# Mutational analysis of a nanobody designed against a ClpS domain

The target was a ClpS adaptor core domain-containing protein from Planctomycetota.

Target sequence: MSQTIELPTETPARPSQAMPQWAVRLHNDNKNDMVFVVTALVQLVRLPAKDATERTLEAHNHGSAIIFQTHREHAELIQDQLQSKGLSATIEKN

Starting nanobody (numbered sequentially): QVQLQESGGGLVQAGGSLRLSCAASGRLGSFLAYGWFRKAPGKEREFVAAINLVEGSTYYADSVKGRFAFSRDNAKNTVYLQMNSLKPEDTAVYYCVAGNTYEVEDIKPGDYVYWGQGTQVTVSS

Predicted starting complex, target first:
């Protein structure tokens, strides 16, 4: 499957095309330790520890946080892995 | 909801040692950071030490570096402050604190949600 990237120009050169991006959203839950959640993001999503902490605190303080963006199949894998650890995660198309 | 109970304070001669304990009512990992603050009469609350539980890193106020050591026991849901080479200037009420801050080097009292009742440490000359 070929990809077409729309470049910014004063005059658009092609019909609208955006490569779908999928976001993995972590939802707050009060059952898991904060340290456990952060560690899961570092280990499963490969986030730097500071980023994993910031996303975990965002979910805690605001209800949810987008923790990663990628193509659909990879987002589904991350969602499944996080759910297997008892975390609440969904995916959404941007 | 989370209660922090300090123990181990008391009277000690200068140069002596004390070990403060802080027992949490829940698992330690419920918060990202634990710390100790102290308040001496006529002074504002002062940061003493903190630990980041994600990386296990510890941080100390300049006035206590090399003399105090922060540690934890996850199985007992307890953090400790080992205080060595105590000085009269260390006399204060010591408070255990818990919160969800990652940057434990720039700690303010408002960064912590839960505070213990405090334990008195008195260092005599």
């Amino acid at each position: 499957m070929s990809q077409t990237i729309e470049l910014p120009t004063e005059t658009p050169a092609r019909p609208s095309q955006a490569m779908p991006q999928w976001a993995v959203r972590l939802h707050n839950d009060n059952k898991n330790d904060m340290v456990f959640v952060v560690t899961a993001l570092v280990q499963l999503v490969r986030l730097p520890a500071k980023d994993a902490t910031e996303r975990t605190l965002e979910a805690h303080n605001h209800g949810s946080a987008i923790i990663f963006q990628t193509h659909r199949e990879h987002a589904e894998l991350i969602q499944d892995q996080l759910q297997s650890k008892g975390l609440s995660a969904t995916i959404e198309k941007n | 909801q989370v209660q922090l109970q300090e123990s181990g304070g008391g009277l000690v001669q200068a140069g002596g040692s004390l070990r403060l304990s802080c027992a949490a009512s829940g698992r330690l990992g419920s918060f990202l950071a634990y710390g100790w603050f102290r308040k001496a009469p006529g002074k504002e609350r002062e940061f003493v030490a903190a630990i980041n539980l994600v990386e296990g890193s510890t941080y100390y106020a300049d006035s206590v570096k090399g003399r105090f050591a922060f540690s934890r026991d996850n199985a007992k849901n307890t953090v400790y402050l080992q205080m060595n080479s105590l000085k009269p200037e260390d006399t204060a009420v010591y408070y255990c604190v818990a919160g969800n801050t990652y940057e434990v080097e720039d700690i303010k009292p408002g960064d912590y949600v839960y505070w213990g009742q405090g334990t008195q440490v008195t260092v005599s000359s």

All structures and binding outcomes described here were computed, and none was measured.

## 1. G29Q, S30P and E103T

The starting nanobody was the first baseline. In its CDR1, Gly29 formed backbone-to-backbone hydrogen bonds with target Met34 and Val35, and Ser30 grazed target Asp33 and Met34. In CDR3, Glu103 made a salt bridge with target Lys50.

The G29Q/S30P/E103T variant was predicted to bind far less avidly than the baseline and could not be placed reliably on the target. Glutamine and proline may have disrupted the close backbone pairing, while threonine removed the charge facing Lys50.

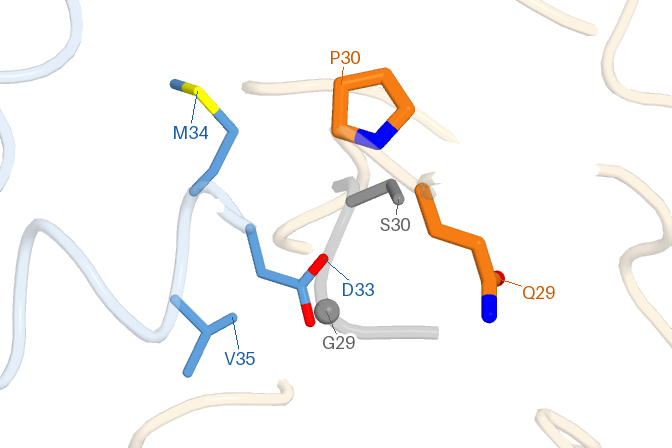
G29Q and S30P laid onto the earlier pose beside target Asp33, Met34 and Val35, with old side chains gray, new ones orange and target residues blue. These views use one predicted model apiece and draw its polar contacts as dashes; some don't hold up in repeat predictions, and the text doesn't count them.

## 2. G29H and Y102D

This variant replaced the backbone-paired Gly29 together with Tyr102, whose ring lay against target Ala49, Lys50 and Thr53.

Against the target, it performed far worse than the baseline in the prediction, with no dependable pose. Histidine probably crowded the backbone contact, and aspartate, although complementary to lysine in charge, lacked the ring's packing surface.

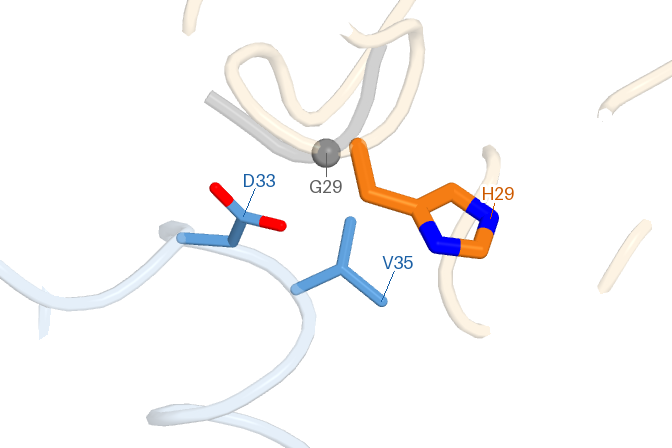
G29H near target Asp33 and Val35.

## 3. R27Y, L32P and Y102D

Besides Tyr102, this variant altered Arg27, which was salt-bridged to target Asp33, and Leu32, which rested on target Met34, Val35 and Leu57.

The modelled binder underperformed the baseline by a wide margin, and its position was uncertain. Losing a charge pair and two packing side chains at once left no way to single out a cause.

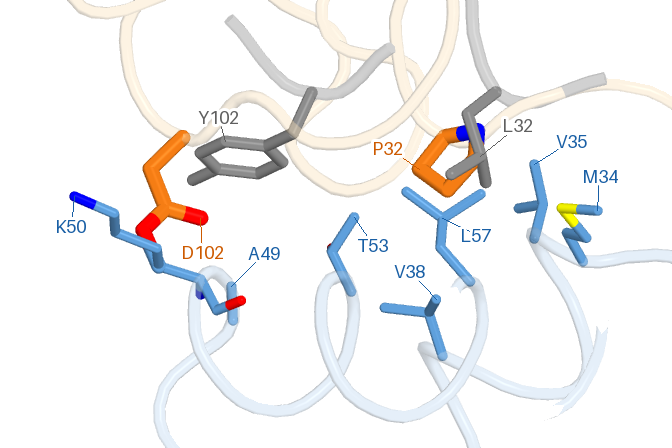
L32P and Y102D with target Met34, Val35, Val38, Ala49, Lys50, Thr53 and Leu57.

## 4. S30D, A33Q and N100R

In the nanobody, Ser30 only brushed target Asp33 and Met34, Ala33 made no lasting contact, and Asn100 in CDR3 lay against target Leu57.

This variant was expected to bind more avidly and became the baseline. Arg100 reached target Met34 as well as Leu57, while Asp30 and Gln33 remained peripheral. Binder Arg27 exchanged its salt bridge for a hydrogen bond to the backbone of target Lys31, and Leu32 traded target Leu57 for Val38 and Thr53. Arginine's long aliphatic stem plausibly covered more hydrophobic surface, although its contribution was not isolated.

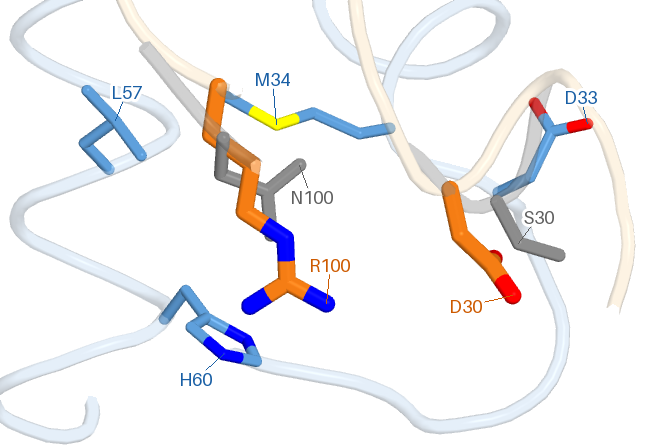
N100R and S30D beside target Asp33, Met34, Leu57 and His60.

## 5. R27H and L32F

Arg27 now bonded to the target's Lys31 backbone and leaned on Asp33, while Leu32 contacted target Met34, Val35, Val38 and Thr53.

Computed performance against the target fell below the baseline. His27 only skimmed Asp33, and Phe32 lost Val35. Histidine was probably too short to replace arginine, and a flat ring may have fitted the helical surface less well than leucine.

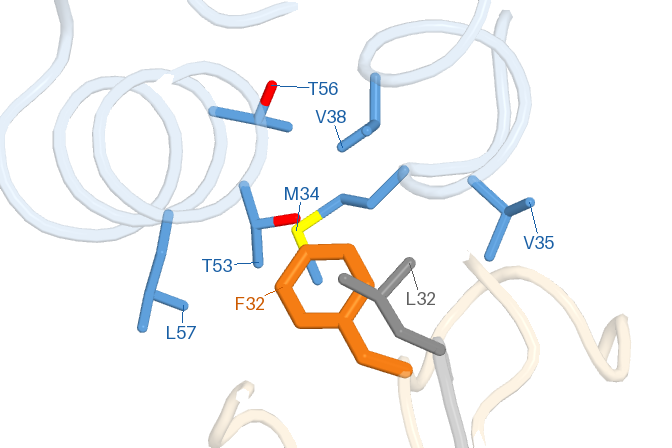
L32F among target Met34, Val35, Val38, Thr53, Thr56 and Leu57.

## 6. R27N and R100I

Two binder arginines were replaced: Arg27, at target Lys31 and Asp33, and Arg100, which spanned target Met34 and Leu57.

The binder was predicted to underperform the baseline severely. Asn27 packed against and hydrogen-bonded to Asp33 but missed Lys31, and Ile100 retained only Leu57. Both shorter side chains lost a partner, suggesting that reach mattered.

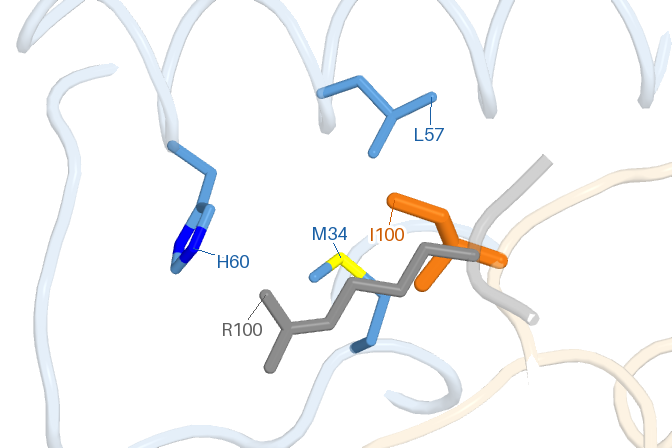
R100I near target Met34, Leu57 and His60.

## 7. R27H and D30T

This variant changed Arg27, with its bond to the target's Lys31 backbone, and Asp30, which lightly touched target Asp33 and Met34.

It was likely to bind less avidly than the baseline, according to the prediction. His27 made no stable contact, and Thr30 grazed target Met34 and His60. Binder Gly29 also lost its bond to target Val35, and Leu32 left target Val38 and Thr53, suggesting that CDR1 had loosened as a whole.

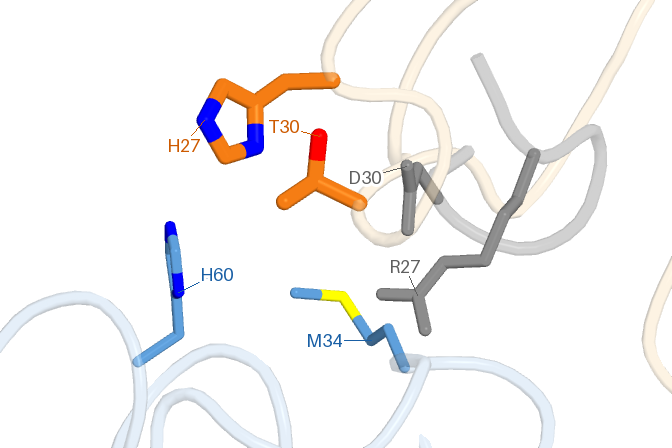
R27H and D30T near target Met34 and His60, with the old binder laid onto the new pose.

## 8. V54L and I107L

Val54 in CDR2 sat against target Val38, whereas Ile107 in CDR3 had no persistent target contact.

The variant performed better in the model and replaced the baseline. Leu54 extended to target Thr39 while keeping Val38, and binder Tyr112 gained a hydrogen bond to target Asn61. Leucine's extra carbon may have improved packing along the helix, though an indirect effect of Leu107, still without a steady contact, remained possible.

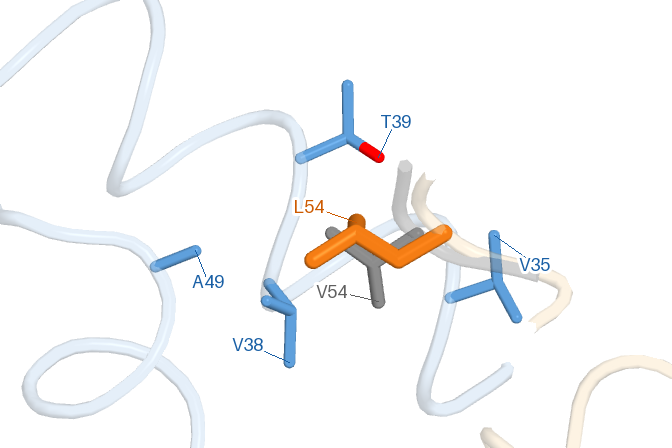
V54L with target Val35, Val38, Thr39 and Ala49.

## 9. R27N and L54F

Arg27, which engaged target Lys31 and Asp33, was mutated alongside Leu54, which covered target Val38 and Thr39.

The modelled binder underperformed the baseline. Phe54 added target Val42 and Ala49, and binder Arg100 reached target His60, but Asn27 offered only a hydrogen bond to Asp33. The loss of Arg27 may have outweighed the broader packing, so phenylalanine itself could not be judged.

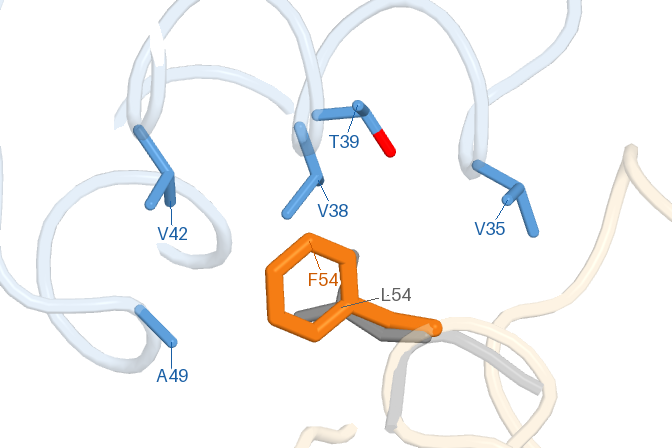
L54F with target Val35, Val38, Thr39, Val42 and Ala49.

## 10. E55W, Y102R and E103D

Binder Glu55 and Glu103 made only glancing contact with target Ala49 and Lys50, respectively, while Tyr102 packed against both and Thr53.

Predicted binding was far weaker than the baseline's. Trp55 settled on Ala49, but Asp103 lost contact and Arg102 kept only Lys50, bringing two positive charges together. Repulsion and the missing ring probably outweighed gains elsewhere, which included a hydrogen bond from binder Arg100 to target His60.

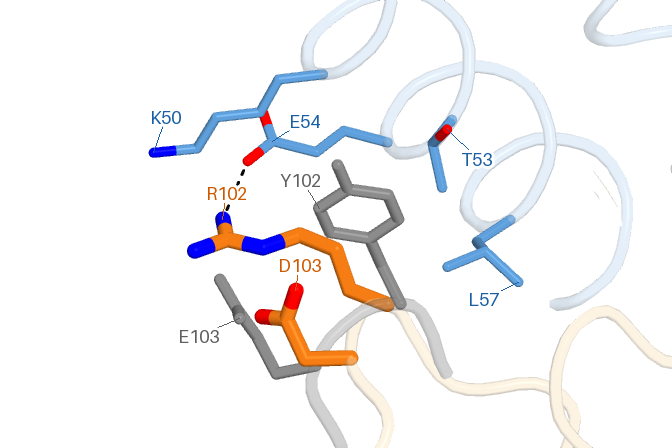
Y102R and E103D near target Lys50, Thr53, Glu54 and Leu57, with the old binder laid onto the new pose.

## 11. F31Y and L32I

In CDR1, Phe31 just brushed target Val35, and Leu32 lay on target Met34, Val35, Val38 and Thr53.

Against the target, the variant was computed to perform better, and both mutations were carried forward. Tyr31 remained marginal and Ile32 kept only Met34 and Val35, so their own contacts did not explain the gain. However, binder Leu54 reached target Val35, and Arg100 packed against and hydrogen-bonded to target His60, suggesting a favorable reseating of the loops.

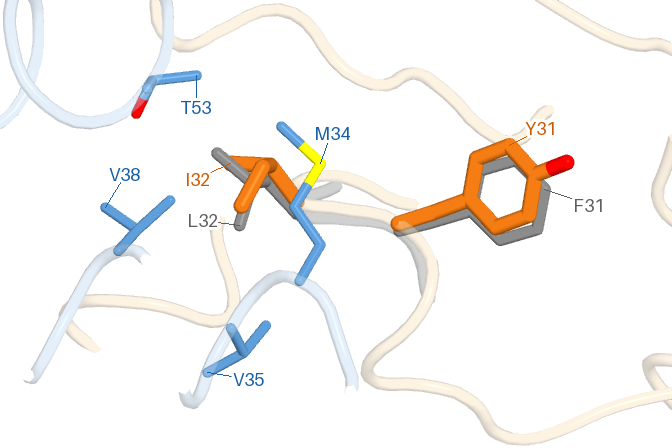
L32I and F31Y with target Met34, Val35, Val38 and Thr53.

## 12. R27Y, G29Y and T101A

Binder Arg27 and Gly29 supplied the hydrogen bonds to the target backbone, while Thr101 scarcely met target Thr53.

The binder fell far short of the baseline in the prediction and had no credible pose. As with glutamine and histidine, a side chain at position 29 may have obstructed backbone pairing, although Gly29 was never mutated alone.

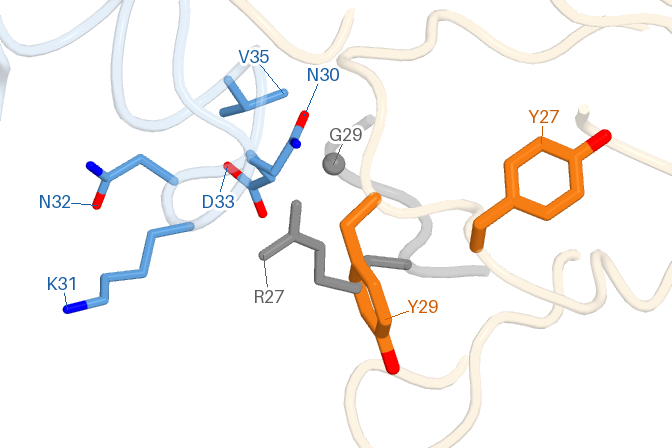
G29Y and R27Y laid onto the earlier pose beside target Asn30, Lys31, Asn32, Asp33 and Val35.

## 13. I32V and E103Q

Binder Ile32 contacted target Met34 and Val35, and Glu103 rested against target Lys50.

The variant was expected to bind less avidly than the baseline. Val32 exchanged Val35 for target Thr53, and Gln103 made no consistent contact. A smaller hydrophobe and the loss of charge near Lys50 could each have contributed.

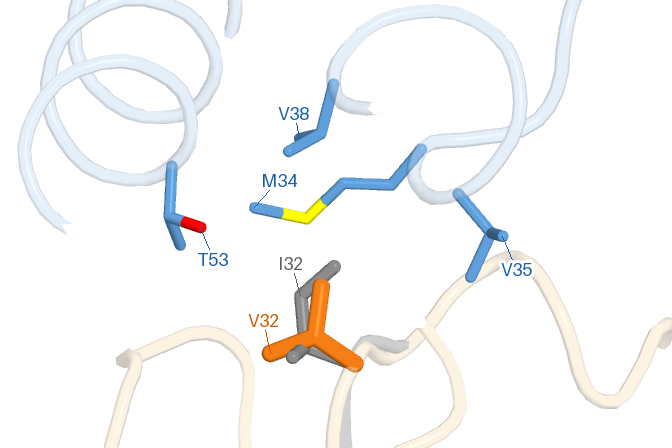
I32V with target Met34, Val35, Val38 and Thr53.

## 14. L53Y and R100F

Leu53 in CDR2 packed against target Val35. Arg100 lay across target Met34, Leu57 and His60, hydrogen-bonding to the last.

Modelled performance was far worse than the baseline's, and no trustworthy pose emerged. Phenylalanine lacked arginine's flexibility and hydrogen-bond donors, and tyrosine may have been too bulky beside Val35.

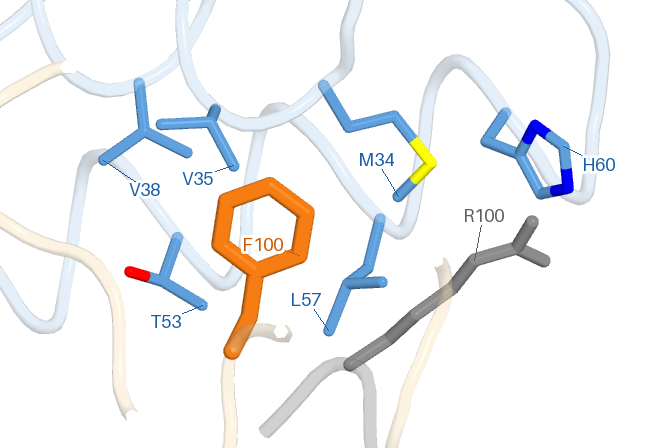
R100F among target Met34, Val35, Val38, Thr53, Leu57 and His60.

## 15. Y31E, I32V and L54A

All three original binder residues met target Val35: Tyr31 faintly, Ile32 together with Met34, and Leu54 together with Val38.

The binder was predicted to underperform the baseline greatly and could not be positioned with confidence. Shrinking two hydrophobes and adding a charge probably undermined packing on this nonpolar patch.

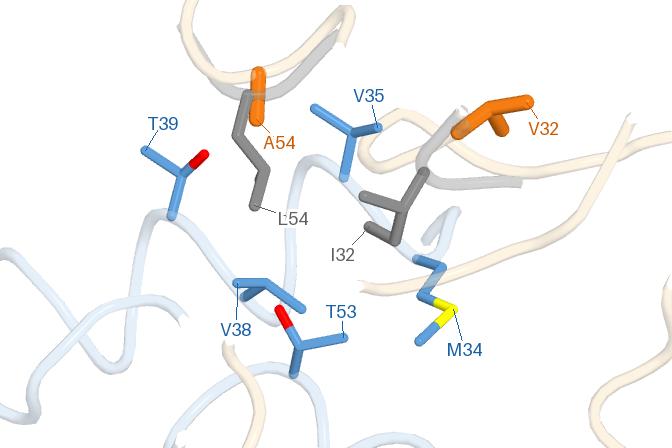
I32V and L54A laid onto the earlier pose with target Met34, Val35, Val38, Thr39 and Thr53.

## 16. R27T and D30M

Binder Arg27 still engaged the target's Lys31 backbone and Asp33, while Asp30 grazed target Asp33 and Met34.

The variant was predicted to bind far less avidly than the baseline. Thr27 hydrogen-bonded to Asp33 and Met30 packed against it, but the Lys31 bond disappeared. As with asparagine, a short polar residue apparently could not substitute for arginine.

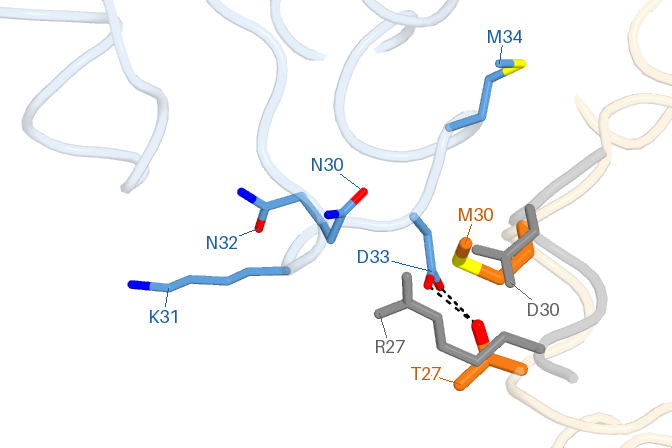
R27T and D30M beside target Asn30, Lys31, Asn32, Asp33 and Met34.

## What the predictions favored

The best design was variant 11, carrying S30D, F31Y, L32I, A33Q, V54L, N100R and I107L. It had a confidently modelled interface and was predicted to bind far better than the starting nanobody.

Final sequence: QVQLQESGGGLVQAGGSLRLSCAASGRLGDYIQYGWFRKAPGKEREFVAAINLLEGSTYYADSVKGRFAFSRDNAKNTVYLQMNSLKPEDTAVYYCVAGRTYEVEDLKPGDYVYWGQGTQVTVSS

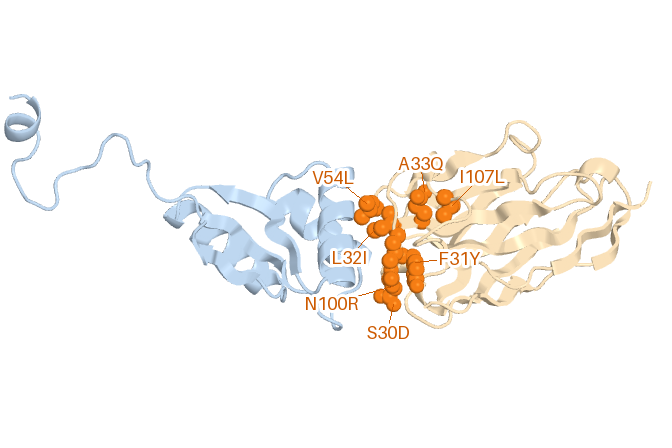
The final complex, with the target pale blue, the binder pale orange and side chains differing from the start as orange spheres.

In CDR1, the predictions favored Arg27, long enough to reach the target's Lys31 backbone across Asp33, and Gly29, small enough for backbone pairing with target Met34 and Val35. The target's hydrophobic patch of Met34, Val35 and Val38 suited aliphatic side chains, supplied by binder Ile32, Leu53 and Leu54. In CDR3, they favored Arg100 across target Met34, Leu57 and His60, the Tyr102 ring on target Ala49, Lys50 and Thr53, and Glu103 beside Lys50, with Tyr112 adding contact to Leu57.

They disfavored replacing either arginine, adding a side chain at position 29, shrinking the aliphatic cluster, removing the Tyr102 ring and placing positive charge beside target Lys50. Because every variant combined mutations, these preferences remained inferences about individual positions.